A glutamine on a helix of the target, a bacterial anti-sigma factor antagonist, anchors the site considered here: the starting nanobody rests its CDR2 against this residue and hydrogen-bonds to it through the backbone, while CDR3 covers hydrophobic side chains nearby. All structures and binding outcomes below are computed predictions, and none comes from an assay.

The target sequence is MTYKITEEDNISTIFLDGEIDMDKTDEVKGVIFPVIDSGKNVALNLSNVQYMDSSGISVLIESHQKALEKGTKLVIKDVSKSVLKVIMMAKLEQILNLE

The starting nanobody is QVQLVESGGGLVQAGGSLRLSCAASGRTFPRYAMGWYRQAPGKQRELVAAILQAGLPYYGDFVKGRFTISRGNAKNTVYLQMNSLSVEDTAVYYCAASDDGNFIAFILGGGGSAYWGQGTQVTVSS

Backbone model:
């Protein structure tokens, strides 16, 4: 399944879905990183992401760092209760921009 | 390959401050994360602080605002400013660095492609 991307007002919204684990990280990076590298502000919509392991969460961190280096914004939207719990238990709200 | 050299450890009275430095050398600088771990006698090594290449800091729970991690202007040096020290902070402090993108593995015990320094002793007396 190809991830949906919408464009509005200089913001690219990427709709992730499913379970994002080690088997999926290269595919997810291949979608996210080119958008960031093009200089666009990015929103990652996680409303349909049921599960992320540490590899999936590391992709979010790497994406955030990439946006900072590019001088753009990355926000993470509509995180499920289960994924939010993992983020908070690892204290990653210190790093990630959650909405 | 990367060599990490810590400095700034020593003996300090409780309530005092110390500033640790870690200089990275070698042909390949750590590009993803650098940080500090500590190990007290009879205890497991624990994360003190990490800093990403972009300058984002991350702290272990016990730090509680007392320590500050930063990078030097050249980005090959990291510092750990330690304030309000107590006897419980007595440990060997190790500089660590990673060149891979798995930050979670790095903060969970220095996993991934971590490089380690020799350590510097910090002793806090009452």
């Amino acid at each position: 399944m190809t991830y949906k991307i919408t464009e509005e007002d200089n913001i690219s919204t990427i709709f992730l879905d499913g379970e994002i684990d080690m088997d999926k990280t290269d595919e997810v990076k291949g979608v996210i990183f080119p958008v960031i590298d093009s200089g666009k502000n990015v929103a990652l919509n996680l409303s349909n992401v049921q599960y992320m392991d540490s590899s999936g969460i590391s992709v979010l961190i790497e994406s955030h760092q990439k946006a900072l280096e590019k001088g753009t914004k990355l926000v993470i939207k509509d995180v499920s209760k289960s994924v939010l719990k993992v983020i908070m238990m690892a204290k990653l709200e210190q790093i990630l921009n959650l909405e | 390959q990367v060599q990490l050299v810590e400095s700034g450890g020593g003996l300090v009275q409780a309530g005092g401050s110390l500033r640790l430095s870690c200089a990275a050398s070698g042909r390949t600088f750590p590009r993803y994360a650098m940080g500090w771990y500590r190990q007290a006698p009879g205890k497991q090594r624990e994360l003190v602080a990490a800093i990403l290449q972009a300058g984002l800091p991350y702290y272990g729970d016990f730090v509680k605002g007392r320590f500050t991690i930063s990078r030097g202007n050249a980005k090959n040096t990291v510092y750990l400013q330690m304030n309000s020290l107590s006897v419980e902070d007595t440990a060997v402090y190790y500089c660590a660095a990673s060149d891979d993108g798995n930050f979670i593995a790095f903060i969970l015990g220095g996993g991934g492609s971590a490089y380690w320094g020799q350590g510097t002793q910090v002793t806090v007396s009452s």

Numbering is sequential along each chain and follows no antibody convention, and the target's glutamine is Q65. Each candidate is built on and compared with the baseline, the best design so far.

Of the starting design and its Y59R/F103Q variant, the better predicted binder is the starting design, by far. Binder F103 lies against target I61 and I95, and binder Y59 makes a backbone hydrogen bond to target Q94. The variant cannot be placed reliably. A polar glutamine plausibly suits the isoleucines poorly, although the arginine may share the blame.

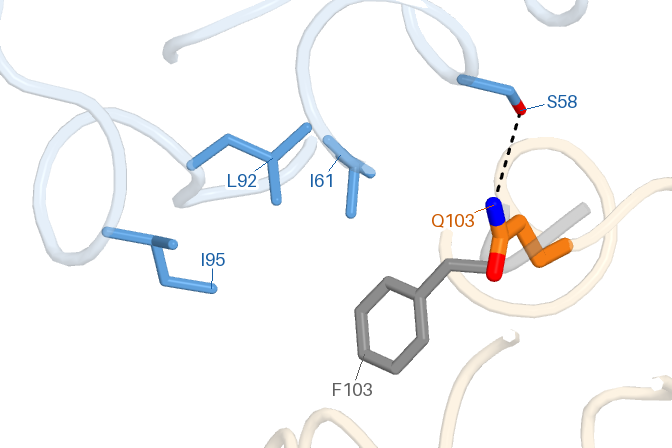
F103Q is shown near target S58, I61, L92 and I95, with the old side chain gray, the new one orange and target residues blue. Here and below, any dashes link polar atoms that lie close in one sampled model; the description keeps to bonds found in a majority of the models.

With Y58Q/Y59T, predicted binding comes out weaker than for the baseline. Binder Y58 hydrogen-bonds to the backbone of target A90 and rests against K91, Q94 and I95. Glutamine can hydrogen-bond but lacks the ring's broad surface, which may matter, though no dependable model of this complex emerges.

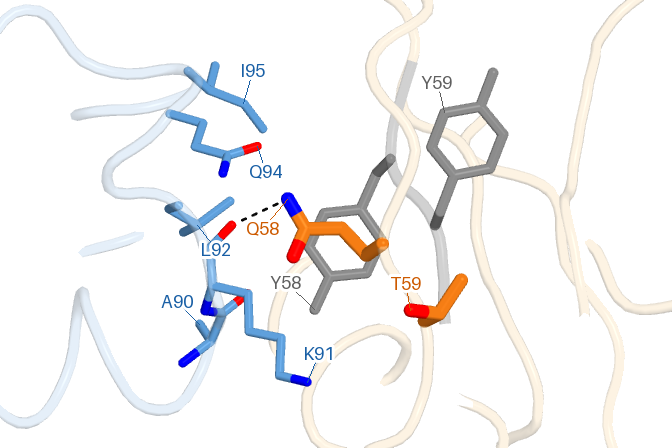
Y58Q/Y59T is shown with target A90, K91, Q94 and I95.

Engineered into the baseline, Q53Y/L56Y is predicted to loosen binding greatly. The backbone of binder Q53 bonds to target Q65, while binder L56 meets target L68. Bulky rings may crowd this close approach to the helix, but the variant's placement is too uncertain to tell.

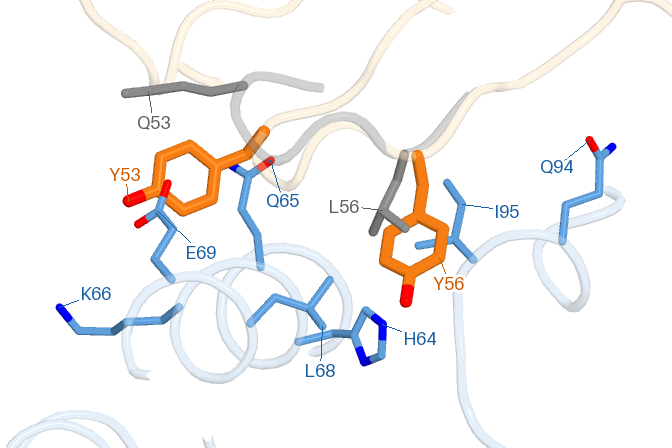
Q53Y/L56Y is overlaid on the baseline pose near target Q65, L68 and E69.

For F29G/I104L, the computed verdict is neutral, and the baseline stays. Binder position 29 has no lasting target contact in either form. Binder I104 touches target S54, I57, I61 and L92, whereas leucine here keeps only S54. Hydrogen bonds from binder Q53 and N102 also disappear, and binder L108 reaches target A90. These contacts do not readily explain the even result.

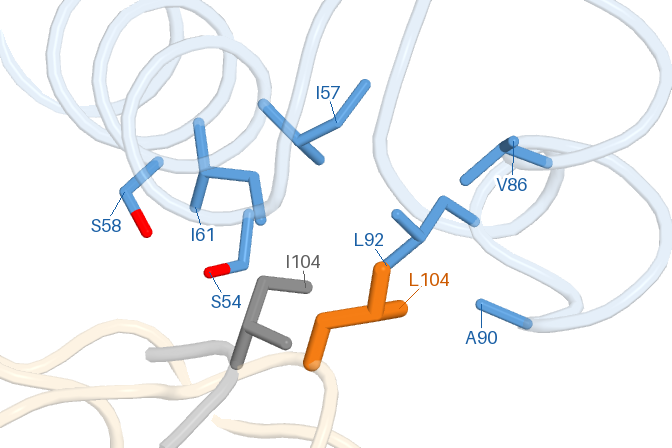
I104L is shown with target S54, I57, I61 and L92.

Compared with the baseline, the candidate carrying F103V/I104L shows a gain in predicted affinity and becomes the new baseline. Binder V103 keeps target I61 but gives up I95, and binder L104 meets target S54, I57 and L92. Both now form backbone hydrogen bonds to target S58, suggesting that CDR3 settles more favorably against the helix. Binder Q53 meanwhile trades its bond to target Q65 for one to E69. Neither substitution can be credited alone.

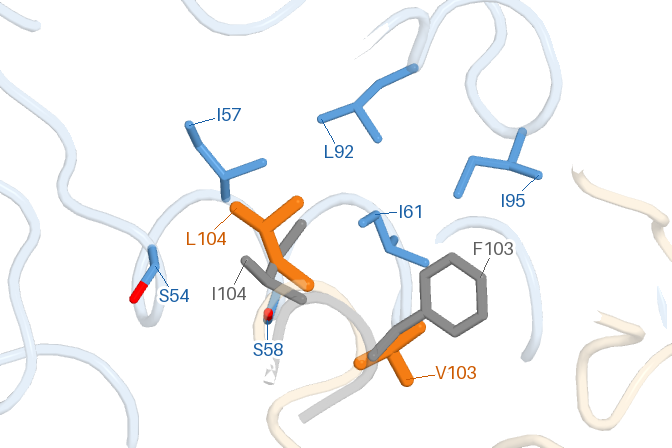
F103V/I104L is shown with target S54, I57, S58, I61 and L92.

Between this baseline and its A54L/P57N variant, the predictions strongly prefer the baseline. Binder A54 nestles among target Q65, L68 and E69, its backbone bonded to Q65, while binder P57 only grazes target Q94 and I95. The variant has no trustworthy pose. Leucine may be too large, or losing proline may relax the loop.

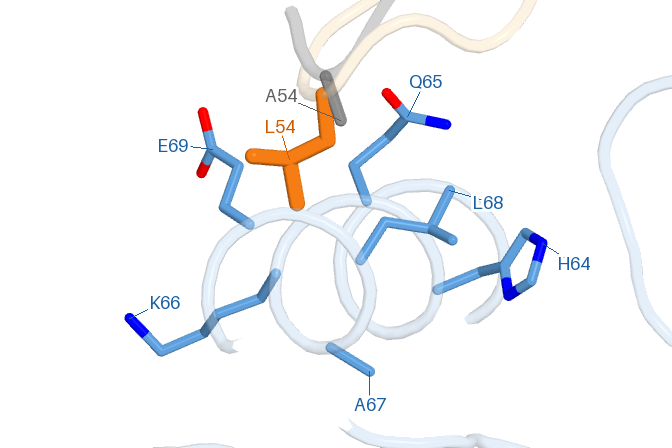
A54L is overlaid on the baseline pose beside target Q65, L68 and E69.

With Y58I/L104R, modelled binding comes out far weaker, and the binding geometry is unresolved. Isoleucine lacks the hydroxyl that binder Y58 offers the backbone of target A90. Arginine brings a charge to where binder L104 meets the hydrophobic target residues I57 and L92. Either change could be costly.

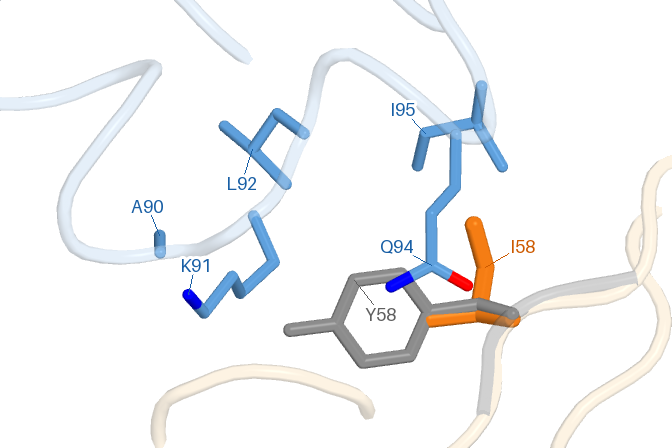
Y58I is overlaid on the baseline pose near target A90, K91, Q94 and I95.

Introducing Y58D/Y59N is expected to loosen binding sharply. The binder's tyrosines engage the target from A90 to I95, and without them no convincing arrangement is found. Aspartate might seem a partner for target K91, but it probably cannot replace the reach and packing of the Y58 ring.

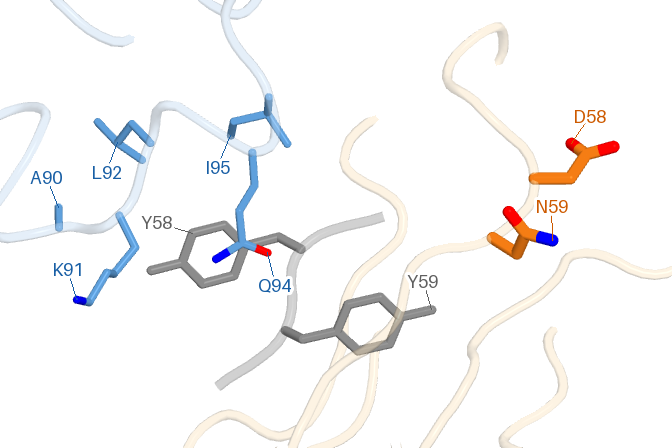
Y58D/Y59N is overlaid on the baseline pose near target A90, K91 and Q94.

For L52F/I107L, the predicted verdict is unfavorable. Binder F52 keeps leucine's contacts with target Q65 and I95 and adds I61, while binder position 107 shifts its glancing contact from target I95 to L92. Binder D61 gains a salt bridge to target K91, but binder Q53 loses its bond to target E69. That loss may contribute, though the contacts give no clear explanation.

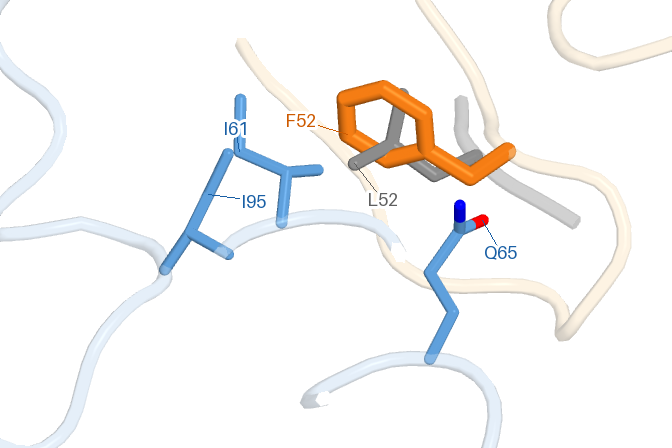
L52F is shown with target I61, Q65 and I95.

Relative to the baseline, the candidate carrying Q53R/V103F shows a large gain in predicted affinity and is carried forward. Where binder Q53 engages only target E69, R53 forms salt bridges to both E62 and E69, lies along Q65 and bonds to it through the backbone. The restored binder F103 touches target I95, replacing valine's contacts with S58 and I61. Elsewhere, binder D61 pairs with target K91, binder N102 releases target S58, and binder D100 approaches the like-charged target E62. A long cation between the glutamates is an attractive explanation, but arginine is not tested alone.

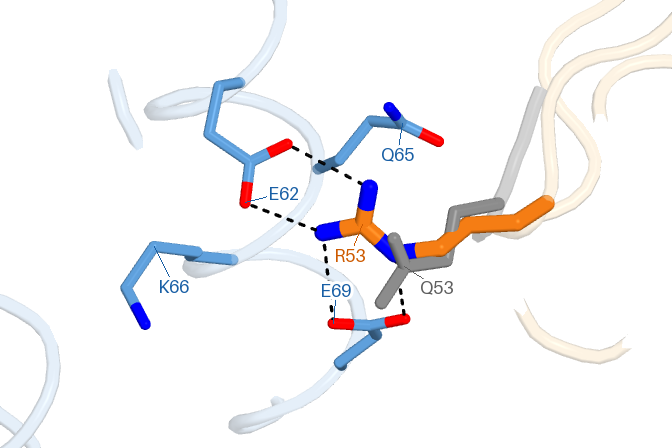
Q53R is shown with target E62, Q65, K66 and E69.

Of the new baseline and its A54D/G55V variant, the baseline is much the better predicted binder. Binder A54 fits against target Q65 and L68, whereas D54 puts a negative charge beside target E69. Binder V55, unlike glycine, touches all these residues, but binder R53 loses its hold on Q65. Repulsion and a displaced loop are both plausible causes.

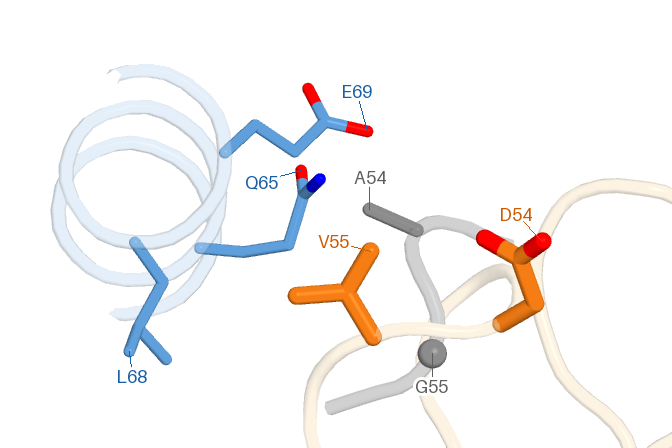
A54D/G55V is shown near target Q65, L68 and E69, with the baseline overlaid on the variant's pose.

With L52F/A54G, computed binding comes out far weaker, and the complex cannot be modelled with confidence. Binder L52 already contacts target I61, Q65 and I95, so phenylalanine may overfill that space. Glycine removes the methyl group facing target Q65 and L68 and may make CDR2 too flexible.

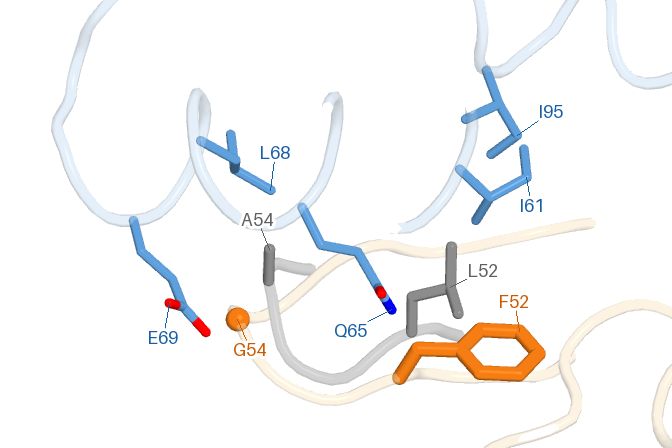
L52F/A54G is shown with target I61, Q65, L68 and I95.

Built into the baseline, A54R/L108Q greatly loosens predicted binding. Binder position 108 has no persistent target contact before or after. Binder R54 touches target Q65 and E69 but loses alanine's backbone bond and its contact with target L68. Neighboring R53 forfeits its bridge to target E62 and its bond to Q65, suggesting that the added bulk unseats the loop.

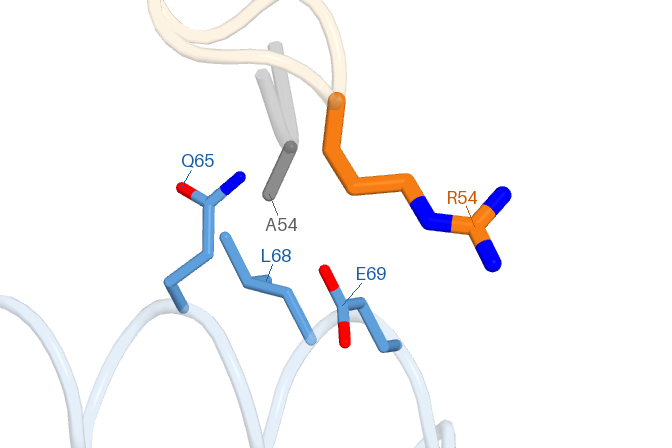
A54R is shown with target Q65, L68 and E69.

For A54N/D100L, the computed verdict is strongly unfavorable, with no reliable structure. Replacing binder D100 removes a like charge near target E62, but also a hydrogen bond to Q65. Any electrostatic relief is apparently outweighed by that loss, by the larger side chain at binder position 54, or by both.

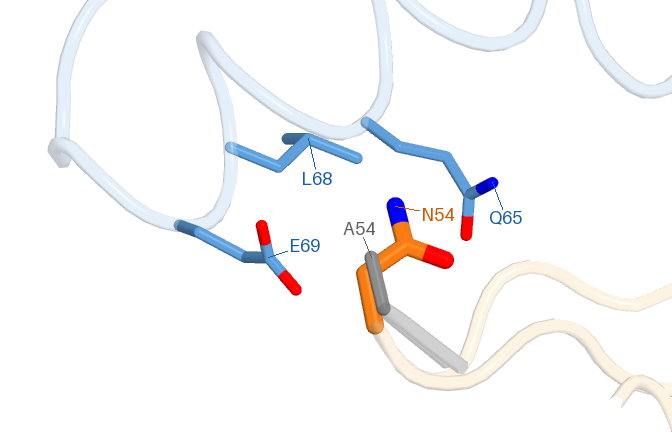
A54N is overlaid on the baseline pose beside target Q65, L68 and E69.

Against the baseline, the candidate carrying A54R/Y59N shows a large loss of predicted affinity, and its pose is uncertain. Binder A54 and Y59 bond through their backbones to target Q65 and Q94, respectively. Such bonds can survive a substitution only if the loop stays in position, which these side chains may not allow.

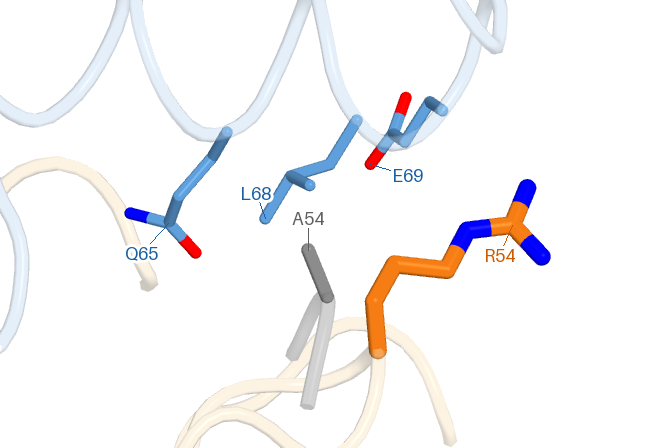
A54R is shown beside target Q65, L68 and E69.

Between the baseline and its L56F/Y58N variant, the baseline is predicted to bind far better. Binder L56 lies against target H64, L68 and I95, where a rigid ring may fit poorly. Asparagine is probably too short to reproduce the contacts of binder Y58 with target A90 and I95. No credible pose is available to separate these effects.

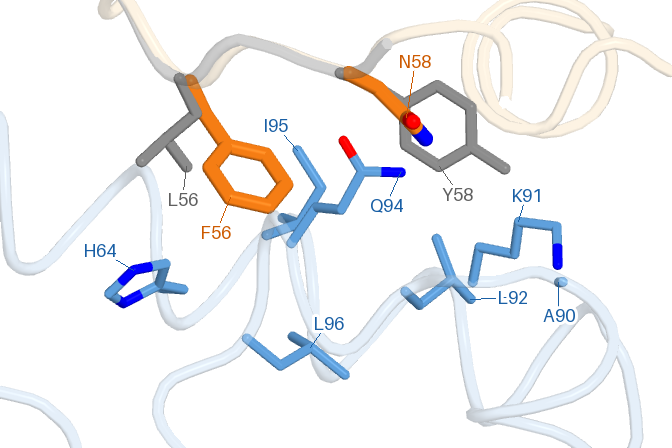
L56F/Y58N is overlaid on the baseline pose near target H64, A90, Q94 and I95.

The best design of the series differs from the start by Q53R/I104L. It is predicted to bind far better than the start, with moderate confidence in the modelled interface.

Its sequence is QVQLVESGGGLVQAGGSLRLSCAASGRTFPRYAMGWYRQAPGKQRELVAAILRAGLPYYGDFVKGRFTISRGNAKNTVYLQMNSLSVEDTAVYYCAASDDGNFLAFILGGGGSAYWGQGTQVTVSS

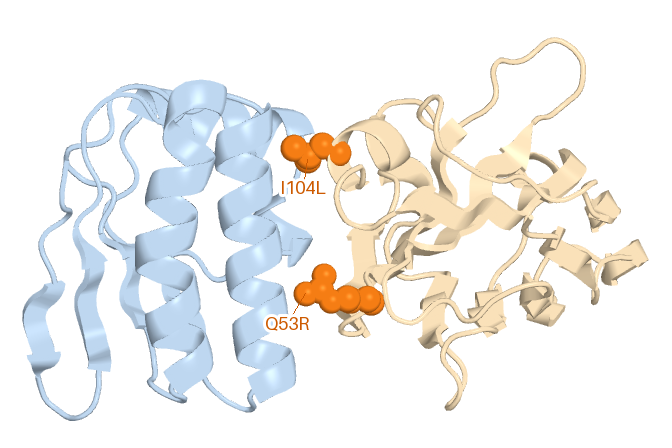
The whole complex is shown with the target pale blue, the binder pale orange and the Q53R/I104L side chains as orange spheres.

For this target, the predictions favor a CDR2 held close to target Q65, with arginine at binder position 53 to span target E62 and E69 and a small alanine at binder position 54. Leucines at binder positions 52 and 56 cover target I61, L68 and I95, while binder Y58, Y59 and D61 hold the region around target A90, K91 and Q94. In CDR3, positions 103 and 104 call for hydrophobic side chains, with some latitude in shape. The changes to avoid are glycine or anything larger than alanine at binder position 54, aromatic rings at 52 or 56, loss of the tyrosine at 58 or 59, and polar or charged residues at 103 or 104. Because every candidate carries paired substitutions, these single-position preferences remain inferences, best supported at binder positions 54 and 58.